Nanobody design against a DnaA C-terminal domain protein

The binder, a nanobody, covered a mostly helical surface that mixed charged side chains with exposed hydrophobic ones. The target was a chromosomal replication initiator DnaA C-terminal domain-containing protein from Hyphomicrobiales. All structures and binding verdicts here came from computation, not experiment.

Target sequence: MLPLFEASVRGVQSRFPHLSEADIVSPPHHWFDAALARQIALHLLVEHFDVPKRAVAKELERSRDMVNRALRTIDERLQYPEFQDTYSAIAESARAALNKEESE

Starting nanobody, numbered sequentially along the chain: EVQLLESGGGEVQPGGSLRLSCAASGFTFSVSSMHWYRQAPGKQREWVSTIYRSGGAIYASSVKGRFTISRDNAKNTLYLQMSSLRAEDTAVYYCAKTVLTSSGYYAYDYWGQGTLVTVKP

Structure prediction before any mutation:
């Protein structure tokens, strides 16, 4: 869980380099880019890495409803080509970060 | 357990097309995300495309517009339709499924044996 979460945050930071991990985990009020970054990280965990929603909700101390809304928001955005390009780059960076932890 | 078997590779001229297949078993295919990767000689393995259980898909920039990932849940089969092939697409292509470790702290990809695609120069 922790390495997958860190990899997802590192991936998101490739396109949101001004945001810290704390900003992504607990977005400051009115920081719409940080809120979007968290939604992308959640979508990576659940949909890209197949982490169960319950495990993600428990790790972040959030409801499964909040996780579900984030997934729907990102699914809607993925219908737009410019967002798909952004998400694809983020996903590639997240996988690269995860691969660095498998030194064999 | 998880089993992935790729097929459909071969030799093709530049600009040609191939369709790769991946037969999957040992897990619930219909609710899993599935991936294609490739590894060219002397290079690191690179991600090509991912399809989610919803049918949504994302692509690496190098293949976007030329490759189409799809799935047939009734047949437990993943596909990669490749068109407008180039010499740089020459690689062994793998399908993959992400598997969480028992600790839940790490994930790894379970890989098939791969299928070779050769695009003649």
């Amino acid at each position: 869980m922790l390495p997958l979460f860190e990899a997802s945050v590192r991936g998101v930071q490739s396109r949101f380099p001004h945001l810290s991990e704390a900003d992504i985990v607990s977005p400051p009020h009115h920081w719409f880019d940080a809120a979007l970054a968290r939604q992308i990280a959640l979508h990576l965990l659940v949909e890209h890495f197949d982490v169960p929603k319950r495990a993600v909700a428990k790790e972040l101390e959030r409801s499964r409803d909040m996780v579900n809304r984030a997934l729907r928001t990102i699914d809607e955005r993925l219908q737009y080509p410019e967002f798909q390009d952004t998400y694809s780059a983020i996903a590639e960076s997240a996988r690269a970060a995860l691969n660095k932890e498998e030194s064999e | 357990e998880v089993q992935l078997l790729e097929s459909g590779g071969g030799e093709v001229q530049p600009g040609g097309s191939l369709r790769l297949s991946c037969a999957a078993s040992g897990f619930t295919f219909s609710v899993s995300s599935m991936h294609w990767y490739r590894q060219a000689p002397g290079k690191q393995r690179e991600w090509v495309s991912t399809i989610y259980r919803s049918g949504g898909a994302i692509y690496a920039s190098s293949v976007k517009g030329r490759f189409t990932i799809s799935r047939d849940n009734a047949k437990n089969t993943l596909y990669l339709q490749m068109s407008s092939l180039r010499a740089e697409d020459t690689a062994v292509y793998y399908c993959a499924k992400t598997v969480l470790t028992s600790s839940g702290y790490y994930a790894y990809d379970y890989w098939g044996q791969g299928t070779l695609v050769t695009v003649k120069p």

At the start, CDR1 and CDR2 met the target around Glu47 and His48, while CDR3 lay across target Pro3, Leu4 and the stretch from Phe49 to Val51. The framework touched the helix bearing target Asp85, Glu92 and Arg95. Each mutant was built on, and compared with, the best design so far, called the parent sequence.

Mutant 1. T50Y, A107I and D109Q replaced binder residues that had touched target His48, touched target Leu4 and formed a salt bridge with target Arg95, respectively. This variant lost a great deal of predicted affinity. It could not be placed reliably on the target, so its contacts were unknown. Crowding by the larger side chains or loss of the charge pair may have been responsible.

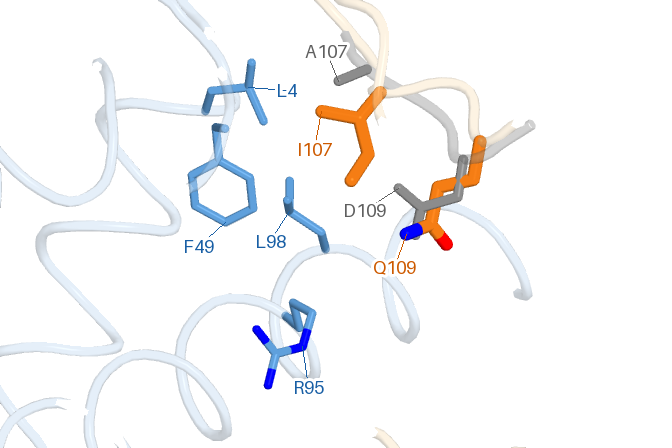
A107I and D109Q, with old side chains gray, new ones orange, and target Leu4, Phe49, Arg95 and Leu98 blue. In every panel, a dashed line is a polar contact in that particular model; only those that persist from model to model count as bonds in the text.

Mutant 2. R53Q removed the binder's salt bridge to target Glu47, and L100E replaced a CDR3 leucine resting on target Val51. The predicted verdict was strongly affinity-reducing. No dependable binding arrangement emerged. Besides losing a charge pair, the mutant put an acid near a hydrophobic patch and target Asp50, and either change could have been costly.

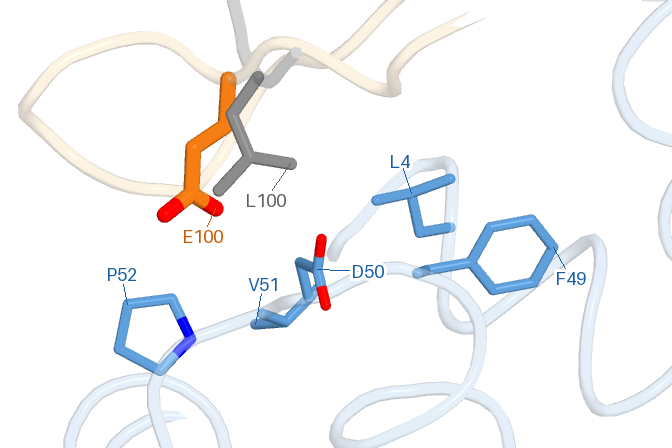
L100E near target Leu4, Asp50 and Val51.

Mutant 3. L100F alone changed the same binder leucine on target Val51. Judged against the parent sequence, it improved predicted binding and was carried forward. Phe100 spread over target Leu4, Asp50, Val51 and Pro52, and its backbone hydrogen-bonded to Asp50. Elsewhere, binder Tyr52 reached target Leu78, while binder Ser33 lost its hydrogen bonds to target His48 and Asp50. The broad ring probably covered this largely nonpolar patch more fully than leucine had.

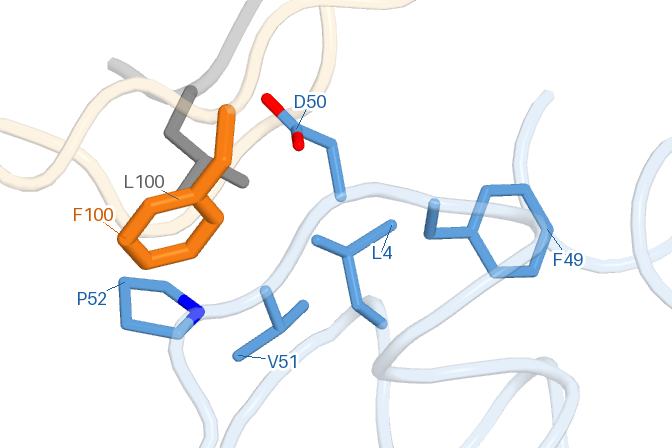
L100F with target Leu4, Asp50, Val51 and Pro52.

Mutant 4. G56N added a side chain at a CDR2 position with no lasting target contact, and Y105S removed a CDR3 ring lying on target Leu2. The variant gained predicted affinity and became the parent sequence. Asn56 hydrogen-bonded to the backbone of target Asp75 and leaned on target Leu78, whereas Ser105 only grazed the target's N-terminal residues. The new polar anchor seemed the likelier source of the gain, although neither replacement was tested alone.

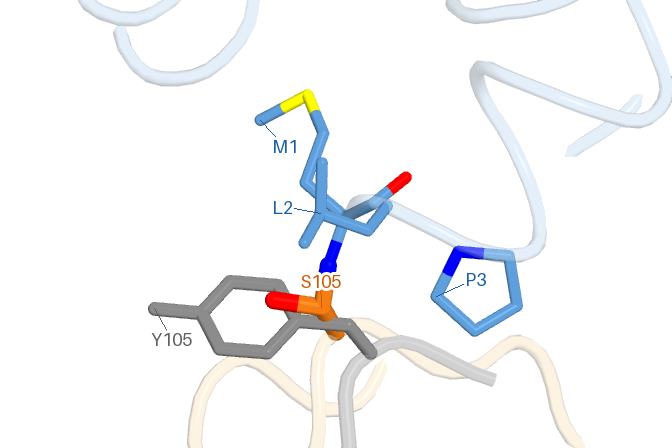
Y105S beside target Met1, Leu2 and Pro3.

Mutant 5. S33G removed the CDR1 hydroxyl that hydrogen-bonded to the backbone of target Glu47. The replacement was computed to be roughly affinity-neutral and was not kept. Gly33 made only faint contact with target Glu47 and Asp50, while binder His35 settled against target His48. Either the serine's bond contributed little, or the new histidine contact may have made up for it.

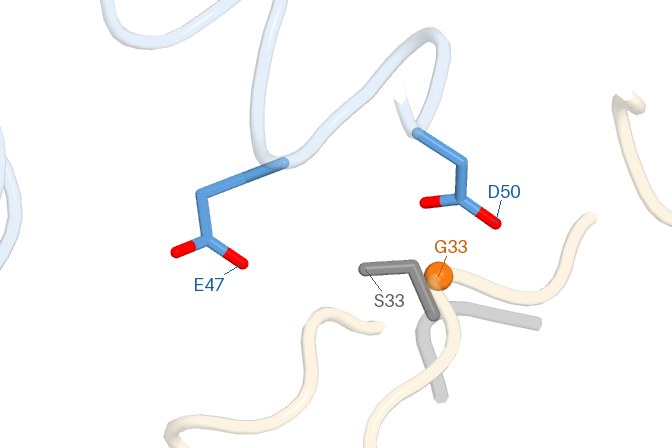
S33G next to target Glu47 and Asp50.

Mutant 6. T50L changed the binder threonine against target His48, and R53N changed the arginine paired with target Glu47. Relative to the parent sequence, predicted binding was greatly diminished. The modelled complex was too uncertain for its contacts to be read. Asparagine lacked the reach and charge of arginine, and leucine may have crowded the target histidine, but the two effects could not be separated.

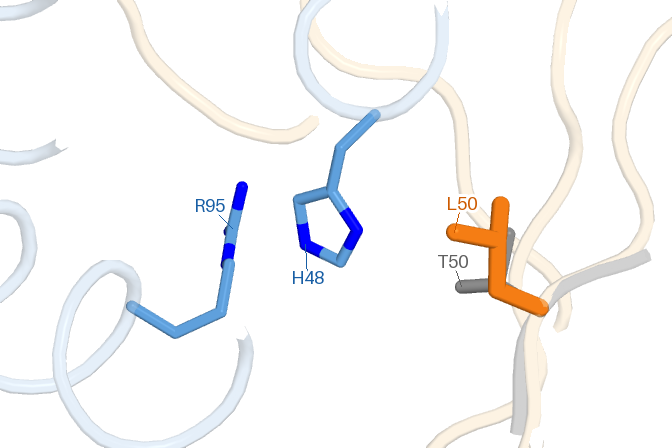
T50L with target His48 and Arg95.

Mutant 7. S33K, Y52K and N56R introduced positive charges into CDR1 and CDR2. Binder Ser33 and Asn56 had bonded to the target backbone at Glu47 and Asp75, and Tyr52 had nestled among target His43, Glu47, His48, Leu78 and Tyr87. The variant suffered a large loss of predicted affinity. No trustworthy placement was found. Despite the acidic residues nearby, long cationic side chains were probably poor substitutes for a fitted ring and short hydrogen-bonding groups.

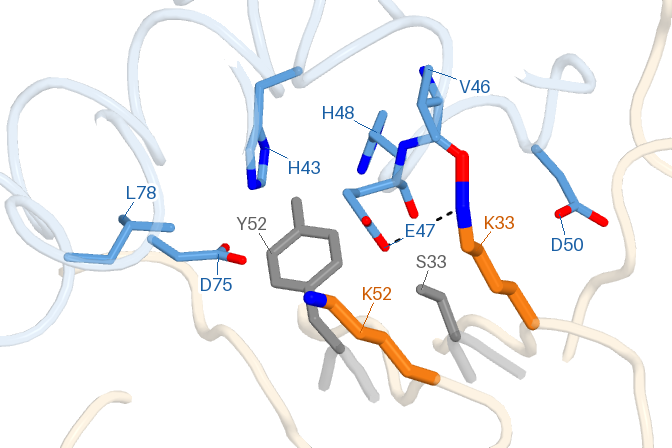
Y52K and S33K among target His43, Glu47, His48 and Asp50.

Mutant 8. Y59F took the hydroxyl from a binder tyrosine whose backbone hydrogen-bonded to target Ser88. The prediction was about affinity-neutral, and the parent sequence stayed as it was. Phe59 only brushed Ser88. The original contact had not involved the hydroxyl, which may explain why removing it mattered little.

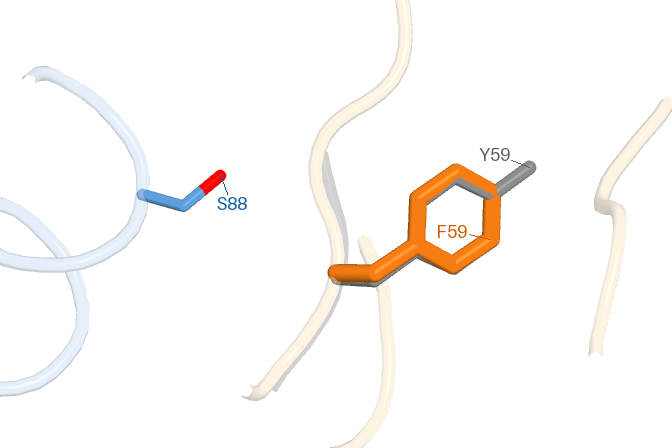
Y59F beside target Ser88.

Mutant 9. N56S shortened the binder residue that met target Asp75 and Leu78, and A107G removed a methyl group touching target Leu4. Against the parent sequence, the pair conferred much weaker predicted binding. Ser56 held no lasting contact, Gly107 scarcely reached Leu4, and binder Phe100 also lost Leu4. Binder Ser33 regained its hydrogen bonds to target His48 and Asp50, apparently without compensating. The smaller residues probably left gaps, and glycine may also have loosened CDR3.

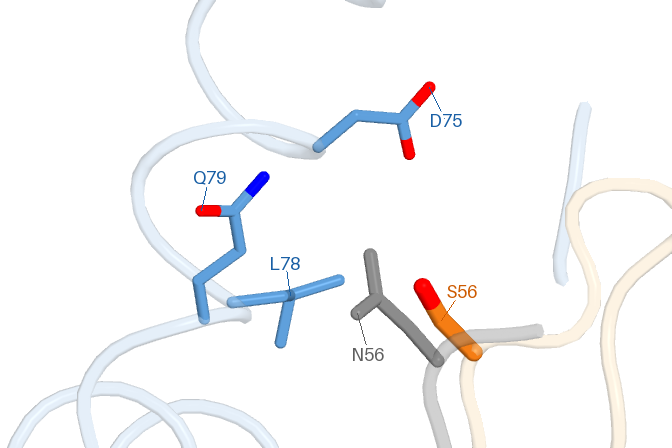
N56S near target Asp75, Leu78 and Gln79.

Mutant 10. S33K, Y52L and Y106K replaced the binder serine bonded to target Glu47, the tyrosine seated against target His48 and its neighbors, and a CDR3 tyrosine on target Glu102. The variant's predicted affinity fell sharply. The nanobody shifted on the target. Lys33 formed a salt bridge with target Asp50, but Leu52 retained only target Glu47, and Lys106 found no stable partner. Binder Asn56, Thr98 and Phe100 also lost contacts, suggesting that the new charge pair could not repay the wider disruption.

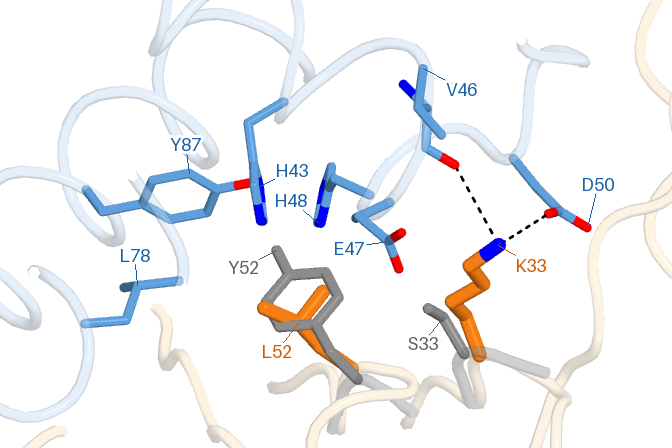
Y52L and S33K with target Glu47, His48, Asp50 and Tyr87.

Mutant 11. Y52R alone replaced the CDR2 ring that hydrogen-bonded to target His48 and touched target His43, Glu47, Leu78 and Tyr87. It was computed to be strongly affinity-reducing. Arg52 contacted only Glu47, and the binder moved, gaining contacts with target Arg95 and Asn99 while its Asn56 left target Asp75 and Leu78. This single replacement showed the importance of Tyr52, whose flat ring and hydroxyl probably held CDR2 in register.

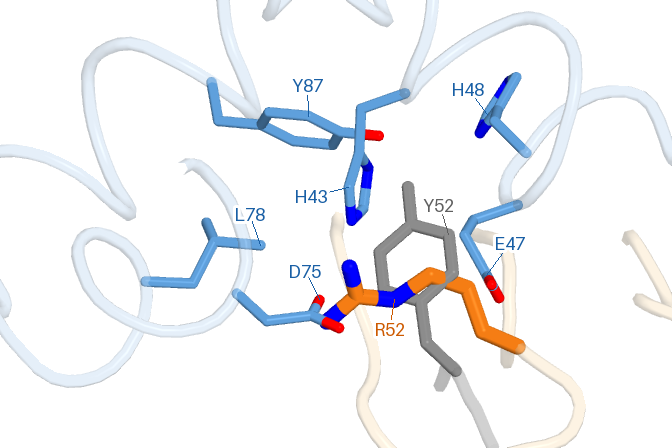
Y52R among target His43, Glu47, His48, Leu78 and Tyr87.

Mutant 12. R53Y exchanged the binder arginine that paired with target Glu47 for an uncharged ring. Compared with the parent sequence, modelled binding was far weaker. Tyr53 still lay against Glu47 but could not form a salt bridge. The site appeared to need positive charge, consistent with the mutants that had carried glutamine or asparagine here.

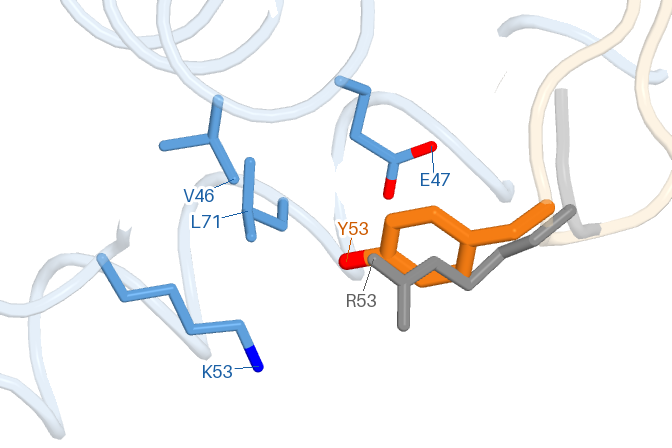
R53Y near target Val46, Glu47, Lys53 and Leu71.

Mutant 13. I58L, V99L and S105D were made together. Binder Ile58 had rested on target Tyr87 and Ser88, Val99 had grazed target Asp50, and Ser105 had skimmed target Leu2, Pro3 and Leu4. The variant lost predicted affinity. Leu58 kept only Tyr87, Leu99 had no persistent contact, and Asp105 remained marginal, although binder Ser33 again recovered hydrogen bonds. A poorer fit at position 58 or a charge beside nonpolar residues could have explained the decline.

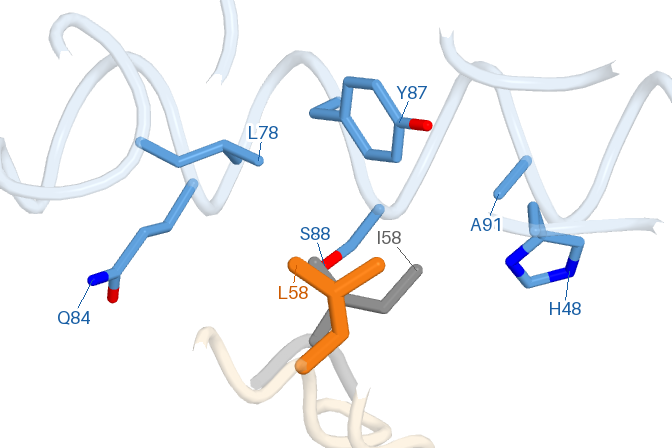
I58L with target Gln84, Tyr87 and Ser88.

Mutant 14. A57T, Y59F and S105W changed a binder alanine with no regular contact, the tyrosine whose backbone bonded to target Ser88, and the serine skimming the target's N-terminus. The combination was predicted to be affinity-enhancing, and all three replacements entered the parent sequence. Trp105 lodged against target Leu2, Phe5, Val51, Ala55, Val56 and Glu59, with a backbone-to-backbone hydrogen bond to target Leu4. Thr57 and Phe59 made only glancing contacts, and binder His35 gained a hydrogen bond to target Arg95. Burial of the large indole was a plausible explanation, since Y59F alone had been neutral, but no mutant isolated it.

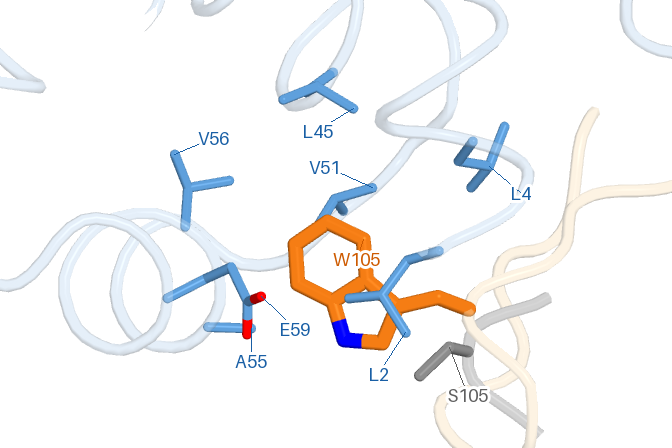
S105W among target Leu2, Val51, Ala55, Val56 and Glu59.

Mutant 15. S33K, now on its own, replaced the binder serine bonded to the backbone of target Glu47. Judged against the parent sequence, it greatly diminished predicted binding. Lys33 pressed against target Glu47 and His48 and formed a salt bridge with target Asp50, but binder Lys97 lost its own bridge to that aspartate. The lysine thus seemed to trade one charge pair for another while crowding a position where serine and glycine had both fitted.

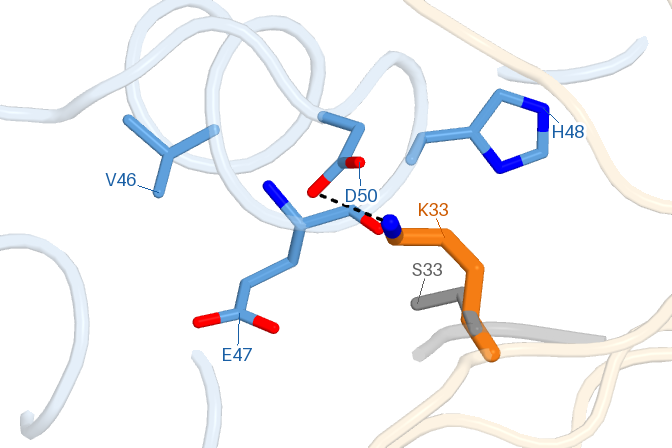
S33K beside target Val46, Glu47, His48 and Asp50.

Mutant 16. Y52I replaced the binder ring on target Glu47, His48 and Tyr87, while Y106W replaced one that touched target Pro3 and Leu98 and hydrogen-bonded to target Glu102. The variant was predicted to lose affinity. Ile52 touched target His43 and Glu47 but no longer His48 or Tyr87. Trp106 kept its neighbors and added target Glu101, though without the hydrogen bond. New bonds from binder His35 and Ser54 apparently failed to offset what the tyrosines had supplied.

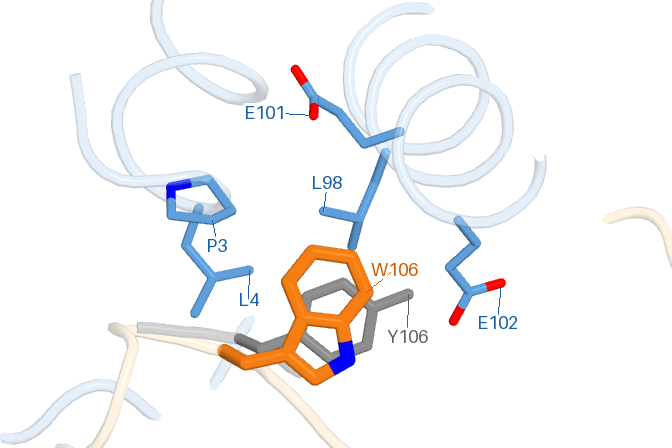
Y106W with target Pro3, Leu98, Glu101 and Glu102.

Mutant 17. W105Y changed the binder tryptophan lying between the target's N-terminus and the helix bearing Ala55, and Y106L changed the tyrosine on target Pro3, Leu98 and Glu102. The computed verdict was affinity-reducing. Tyr105 kept target Leu2 and Phe5 and bonded to the backbone of Ala55, but lost target Val51, Val56 and Glu59. Leu106 merely brushed target Leu4, and binder His35 lost its bond to target Arg95. Reduced surface coverage at either position probably contributed.

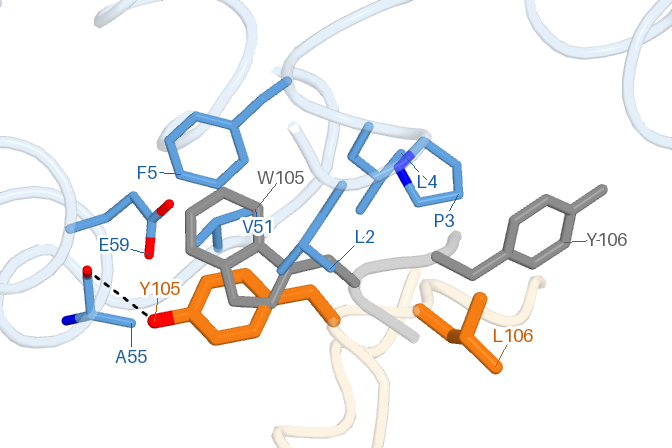
W105Y and Y106L near target Leu2, Pro3, Phe5 and Ala55.

The best design overall was mutant 14, which carried G56N, A57T, Y59F, L100F and Y105W relative to the start. Its interface was modelled with confidence, and its predicted binding was far better than that of the starting nanobody.

Final sequence: EVQLLESGGGEVQPGGSLRLSCAASGFTFSVSSMHWYRQAPGKQREWVSTIYRSGNTIFASSVKGRFTISRDNAKNTLYLQMSSLRAEDTAVYYCAKTVFTSSGWYAYDYWGQGTLVTVKP

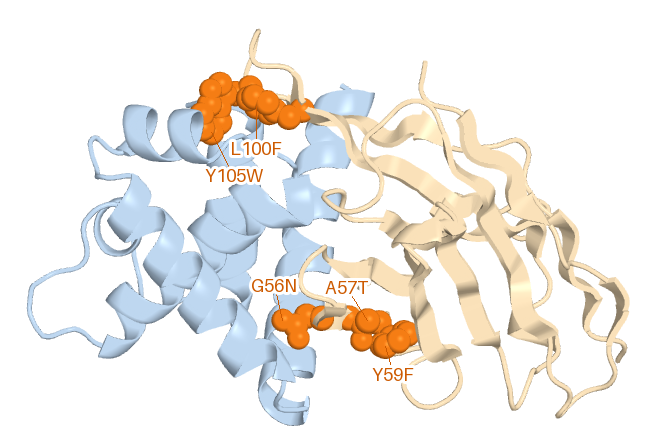
The final complex, with the target pale blue, the binder pale orange and side chains that differ from the start as orange spheres.

The predictions favored large aromatic side chains in CDR3 over the target's hydrophobic surface, with Phe100 on target Leu4, Val51 and Pro52, and Trp105 between target Leu2, Phe5 and Val56. They also favored Tyr106 by target Pro3 and Glu102, Ala107 on target Leu4, and Asn56 reaching the backbone of target Asp75. Of these, only Phe100 was tested alone. In CDR2, the clearest preferences were Tyr52 against target His48 and Tyr87, and a positive Arg53 opposite target Glu47. The best design also retained a compact Thr50 on target His48 and salt bridges from binder Lys97 to target Asp50 and from binder Asp109 to target Arg95.

The predictions argued against lysine at binder position 33, where a small residue sufficed, and against giving up the ring at 52 or the charge at 53. Less directly, they disfavored bulk at 50 and acids at 100 or 105. Added positive charge never helped near the target's acidic residues, and the favored designs instead kept the existing charge pairs while covering more of its nonpolar surface.